# Mutating a nanobody against a cupin barrel protein

The target is a bacterial Cupin 2 conserved barrel domain protein.

Target sequence: MNGFAALLENGSIMSQGREISTADIEWTPAAFPGVQLKHLLKAVDTDGRFSIHLVRVRDGHEIGDHAHATQHELHQVIEGFGLCVLSDREIDYAPGSCAVMPQGARHRVVAQGGDLHLLATFVPALL

Starting nanobody, numbered sequentially along its chain: QVQLVESGGGSVQAGGSLRLSCAASGRTLSNYWMAWFRQAPGKERENVAVIGPGGGGAYYAESVKGRFTISRDNAKNTVYLQMNSLKPEDTAVYYCAAFKDDDWYGGLIDNLDYWGQGTQVTVSS

The predicted pose of the binder on its target:
């Protein structure tokens, strides 16, 4: 059975009057080892109002402690398991987990027991 | 203008060690994340190690954990990569890069704030 991450990797986006296959969107390496993103919707798609990215954290890796000075961020876990450390709280990540990273709040995300996939939505758009 | 200049590359036998340096000029980068990337022929560029501002935490690719150590000297505006127990698979051009917190989700890796021009590391069996 294909998980939802695989469906998103091979799905479609309707934007600006065009349909774009997500299979044609490249995985882009992030600044933390073992972390890649597919930029599903960017500022050009939403008039700068939000962006959406499929994020993959390889098993044994993490998104290191950081904050976003100008965006709120929504995490939606779509596959895999992990841990989010948000300020002074630990949040168990599992498929269906949903968490808000408020603007300026420091956080890190750890993959546990396999690769972790999440959708990250930024308001306003990250890029 | 800001420049990142890598040095310390070269040829070494498997099992050997090298220490890479990345000296920054034109701007103090003490508030930046500093990273090492590498690119082997015919492969995509990969993040090898990253270290946070002010001596913050370091993160490593699984393939180099326990063998490589990233460090920084903010007084010298320099970041280092100590590479021990080198393997032929470590052969690549190694690049230094700098970015702020907001850039870690940046799109293509050429969108990071600053990149060096790279230094060749060759590990012979």
């Amino acid at each position: 059975m294909n998980g939802f991450a695989a469906l998103l990797e091979n799905g479609s986006i309707m934007s600006q009057g065009r349909e774009i296959s997500t299979a044609d969107i490249e995985w882009t390496p992030a600044a933390f080892p073992g972390v890649q993103l597919k930029h599903l919707l960017k500022a050009v798609d939403t008039d700068g109002r939000f962006s959406i990215h499929l994020v993959r954290v390889r098993d044994g890796h993490e998104i290191g402690d950081h904050a976003h000075a100008t965006q709120h961020e929504l995490h939606q876990v779509i596959e895999g398991f992990g841990l989010c450390v948000l300020s002074d709280r630990e949040i168990d990540y599992a498929p269906g987990s949903c968490a808000v990273m408020p603007q300026g709040a420091r956080h890190r995300v750890v993959a546990q027991g396999g690769d972790l996939h999440l959708l990250a939505t930024f308001v306003p758009a990250l890029l | 203008q800001v420049q990142l200049v890598e040095s310390g590359g070269g040829s070494v036998q498997a099992g050997g060690s090298l220490r890479l340096s990345c000296a920054a000029s034109g701007r103090t980068l003490s508030n930046y994340w500093m990273a090492w990337f590498r690119q082997a022929p015919g492969k995509e560029r990969e993040n090898v190690a990253v270290i946070g501002p002010g001596g913050g935490g370091a993160y490593y690719a699984e393939s180099v954990k326990g063998r490589f150590t990233i460090s920084r000297d903010n007084a010298k505006n320099t970041v280092y990569l100590q590479m021990n127990s080198l393997k032929p698979e470590d052969t690549a051009v190694y690049y230094c890069a700098a970015f702020k917190d907001d850039d870690w989700y940046g799109g293509l890796i050429d969108n990071l704030d600053y990149w060096g021009q790279g230094t060749q590391v060759t590990v012979s069996s």

All structures and binding effects here are predicted by computation rather than measured.

## Y59R + D101Y

In the starting design, our first reference, binder Y59 in CDR2 touches target F32, E62 and G64 and hydrogen-bonds to target D65's backbone. Binder D101 in CDR3 meets target H66 and salt-bridges target R106. Does Y59R + D101Y outperform the reference?

No, it is predicted to underperform badly. No reliable pose emerges, so contacts cannot explain the loss.

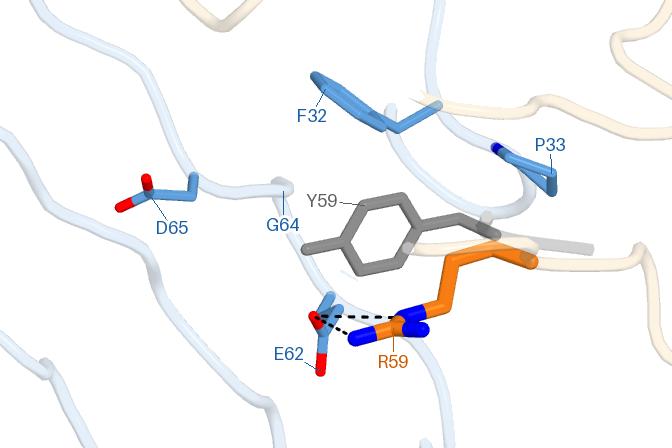
Y59R near target F32 and D65, with the old side chain gray, the new orange and target residues blue. Throughout, dashed lines are the polar contacts of just the one model drawn; some don't hold up in repeat predictions, and the text doesn't count them.

## F99L + G106R

In CDR3, binder F99 touches target A31, while binder G106 grazes target T28 and H39. Is binding enhanced by F99L + G106R?

No, predicted binding is essentially unaltered. Leucine keeps the A31 contact, and arginine only brushes target T28 and L127. Neither mutation is kept.

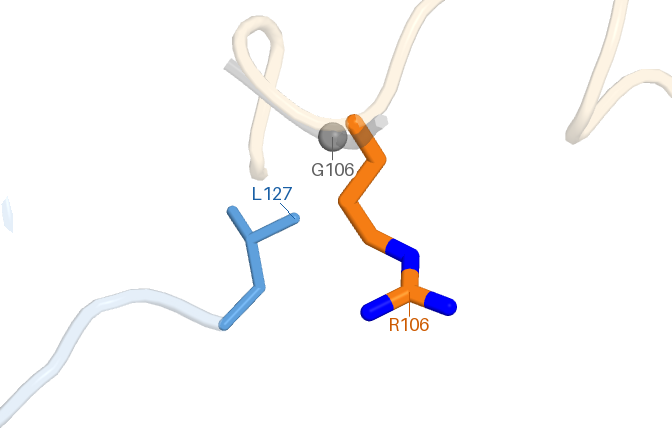
G106R beside target L127.

## D101E + D103E

Binder D101 engages target H66 and R106, while its CDR3 neighbor D103 has no lasting contact. Is binding preserved, improved or reduced following D101E + D103E?

Predicted binding improves, and this candidate becomes the reference. E101 keeps both partners and hydrogen-bonds to target A67's backbone, although binder N47 loses its bond to target A30. Glutamate's longer reach may help, but neither mutation is tested alone.

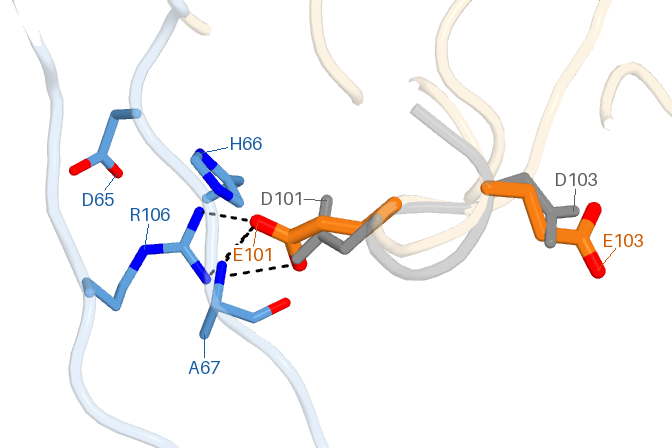
D101E + D103E with target H66, A67 and R106.

## V50P + F99L

Binder V50 in CDR2 rests against target F32, and binder F99 against target A31. Does V50P + F99L outperform the reference?

No, its computed binding is far weaker, and the complex cannot be placed reliably. Since F99L was tolerated earlier, suspicion falls on proline, which may distort the backbone.

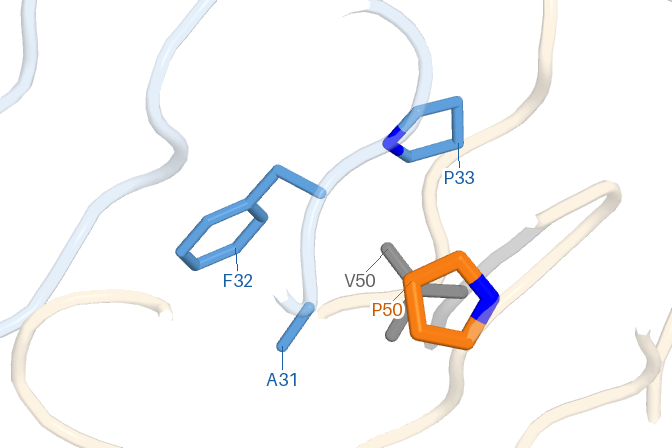
V50P near target A31, F32 and P33.

## Y59N + F99L

Binder Y59 spans target F32, E62, G64 and D65, while binder F99 meets target A31. Is binding enhanced by Y59N + F99L?

No, predicted binding is greatly diminished. Leucine holds its contact, but asparagine retains only target E62, probably because it is too short to replace tyrosine.

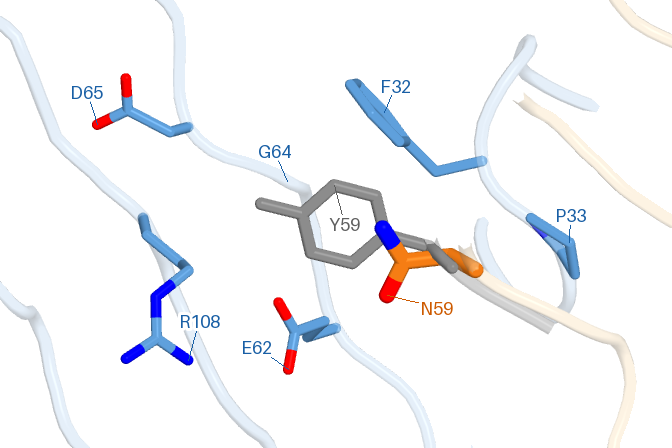
Y59N with target F32, E62 and D65.

## Y59H + G107I

Binder Y59 bonds to target D65's backbone, and binder G107 in CDR3 skims target T28 and P29. Is binding preserved, improved or reduced following Y59H + G107I?

It is reduced in the prediction. Histidine keeps tyrosine's packing partners but lacks the hydrogen bond, a plausible cost. Isoleucine finds no steady partner.

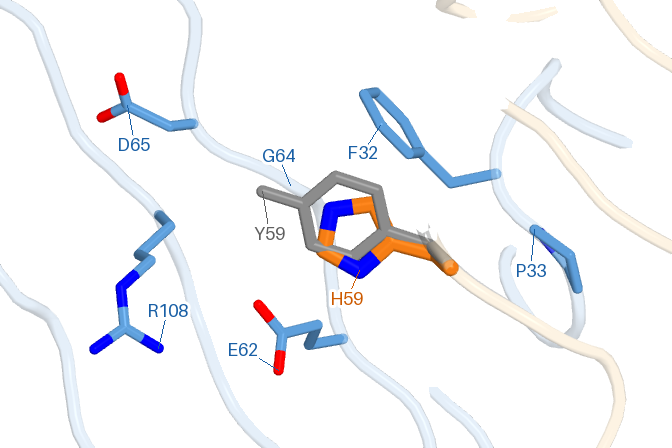
Y59H with target F32, E62, G64 and D65.

## W104G + Y105F

In CDR3, binder W104 lies against target A30, F32, I63 and H66, and bonds backbone to backbone with target A31. Binder Y105 contacts target L37, H68, F122 and L126, hydrogen-bonding to H68. Does W104G + Y105F outperform the reference?

No, they are predicted to perform alike, so the reference stays. Glycine keeps the backbone bond, and phenylalanine settles against target I63, H66, H68 and F122, perhaps partly covering for the missing tryptophan.

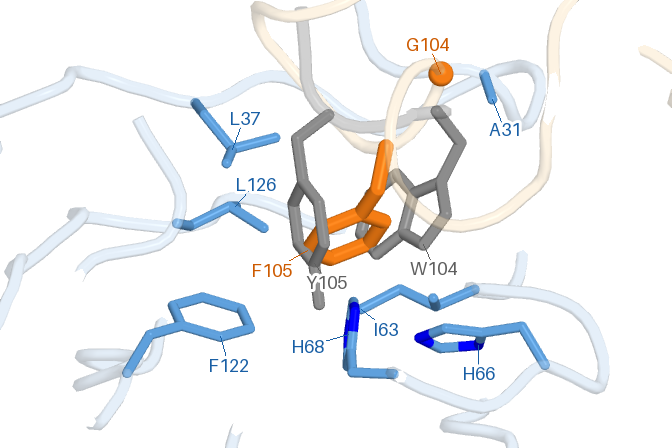
W104G + Y105F with target A31, I63, H66, H68 and F122.

## F99Y + E101D

Binder F99 touches target A31, and binder E101 reaches target H66, A67 and R106. Is binding enhanced by F99Y + E101D?

No, modelled binding is diminished. Tyrosine adds a hydrogen bond to A31's backbone, but aspartate keeps only the salt bridge, again suggesting that the longer acid fits better.

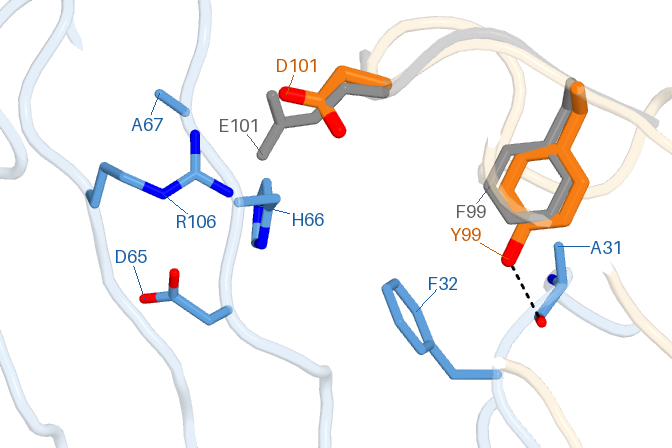
F99Y + E101D with target A31, H66, A67 and R106.

## Y59K + G107M

Binder Y59 covers target F32, E62, G64 and D65, whereas binder G107 hardly reaches the target. Is binding preserved, improved or reduced following Y59K + G107M?

Predicted binding is sharply reduced. Lysine contacts only target E62, forming a salt bridge, and methionine reaches target L37, H53 and L126. These gains apparently cannot repay the loss of tyrosine.

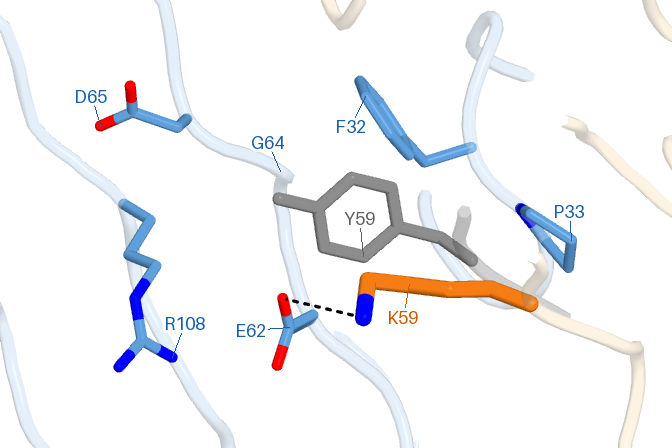
Y59K with target F32, E62 and D65.

## Y59M + L112Y

Binder Y59 combines packing with its bond to target D65, while binder L112 in CDR3 has no stable contact. Does Y59M + L112Y outperform the reference?

No, it falls far short in the prediction. Y112 touches and hydrogen-bonds to target A31. Methionine retains target F32, E62 and G64 but loses the bond, suggesting that packing alone is insufficient.

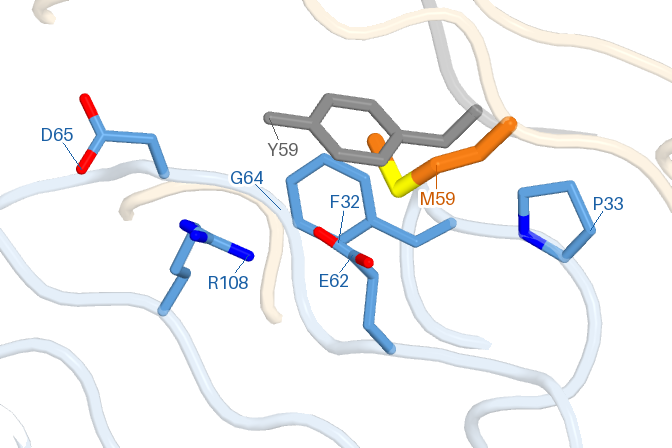
Y59M with target F32, E62, G64 and D65.

## G52L + Y105M + G107V

Binder G52 in CDR2 lacks a steady partner, binder Y105 meets target L37, H68, F122 and L126, and binder G107 grazes target T28 and P29. Is binding enhanced by G52L + Y105M + G107V?

Yes, predicted binding is enhanced, and all three mutations carry forward. Methionine trades target H68 for H53, and its flexible chain may suit this largely hydrophobic patch. Leucine brushes target F32 and D65, while valine makes no lasting contact. Elsewhere, binder W33 gains target A31 and H66, and binder F37 gains target P29. No single mutation can take the credit.

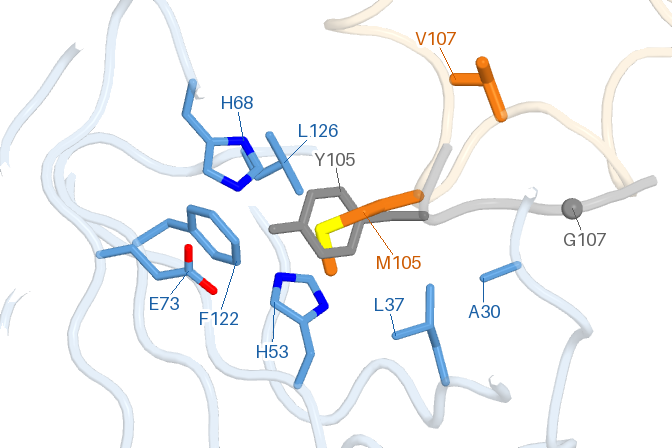
Y105M + G107V with target L37, H53, F122 and L126.

## Y59I + E101D

Binder Y59 still holds target F32, E62, G64 and D65, and binder E101 holds target H66, A67 and R106. Is binding preserved, improved or reduced following Y59I + E101D?

Computed binding is greatly reduced. Isoleucine keeps only F32 and aspartate disengages, likely weakening two anchors together. Binder W33, F37 and V50 also lose contacts.

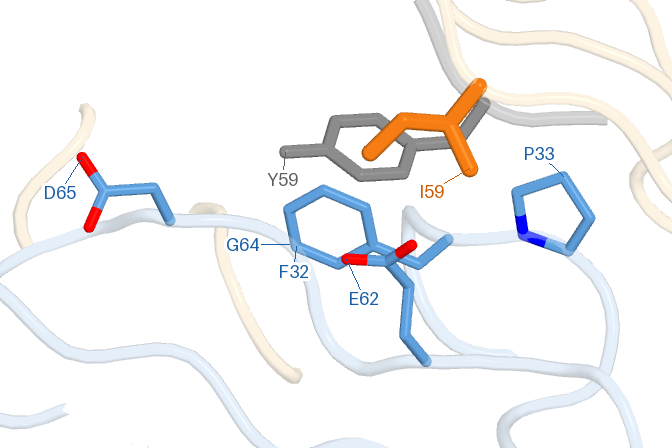
Y59I with target F32, E62 and D65.

## W33N + M105L

Binder W33 in CDR1 presses against target A31, F32 and H66, and binder M105 against target L37, H53, F122 and L126. Does W33N + M105L outperform the reference?

No, it is predicted to underperform by a wide margin. Asparagine makes no steady contact and leucine keeps only L37, so lost hydrophobic packing is a likely cause.

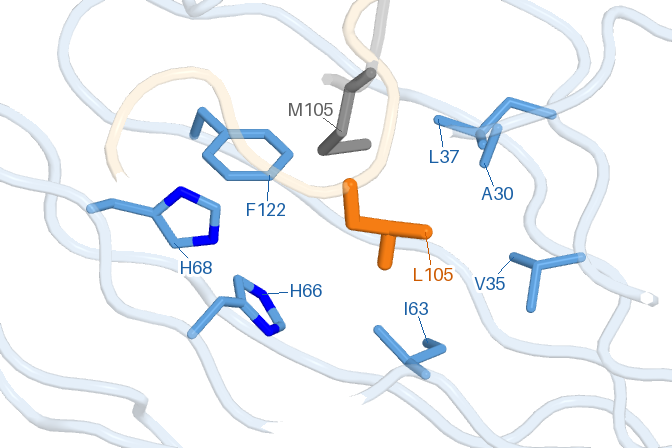
M105L with target L37, H68 and F122.

## L52R + Y59I + L108N

Binder L52 brushes target F32 and D65, both also partners of binder Y59. Binder L108 in CDR3 has no regular contact. Is binding enhanced by L52R + Y59I + L108N?

No, predicted binding is diminished. Isoleucine touches target F32, P33 and E62 without tyrosine's hydrogen bond, and asparagine grazes target T28. Arginine salt-bridges target D65, possibly softening the loss, but sits near the like-charged target R106.

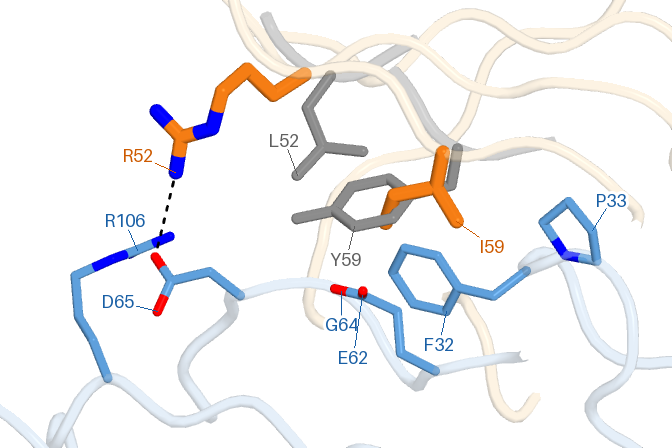
L52R + Y59I with target F32, D65 and R106.

## P53G + K100L

Neither binder P53 in CDR2 nor binder K100 in CDR3 steadily touches the target. Is binding preserved, improved or reduced following P53G + K100L?

Predicted binding improves, and both mutations are kept. Neither new residue makes steady contact, so the effect is probably indirect, perhaps through loop shape. Binder L52, L108 and I109 now rest against target F32, P29 and H39 respectively, while binder W33 loses target A31.

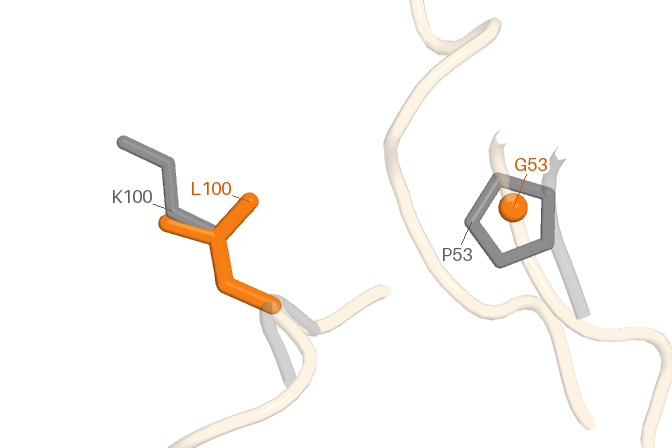
P53G + K100L, with no target residue close enough to draw.

## What the target wants

The best design carries G52L + P53G + K100L + D101E + D103E + Y105M + G107V. It is predicted to bind far better than the start, with a confidently modelled interface.

Its sequence: QVQLVESGGGSVQAGGSLRLSCAASGRTLSNYWMAWFRQAPGKERENVAVILGGGGGAYYAESVKGRFTISRDNAKNTVYLQMNSLKPEDTAVYYCAAFLEDEWMGVLIDNLDYWGQGTQVTVSS

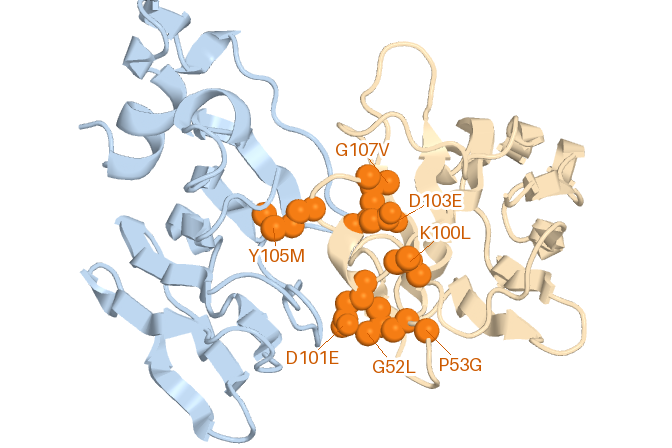
The final complex, with the target pale blue, the binder pale orange and mutated side chains as orange spheres.

The predictions favor hydrophobic cover around target A31 and F32, supplied by binder W33, V50, L52 and F99. They favor tyrosine at binder position 59 for packing plus a bond to the target backbone, glutamate at 101 for reaching target A67 and R106, and methionine at 105 for the patch around target L37 and F122. Binder framework residues N47, E62 and K65 add hydrogen bonds, while binder W104, despite its broad contacts, appears dispensable alongside Y105F.

Because mutations always come in groups, these preferences are inferences. The predictions argue most consistently against replacing binder Y59, and also disfavor proline at 50, aspartate at 101 and W33N + M105L.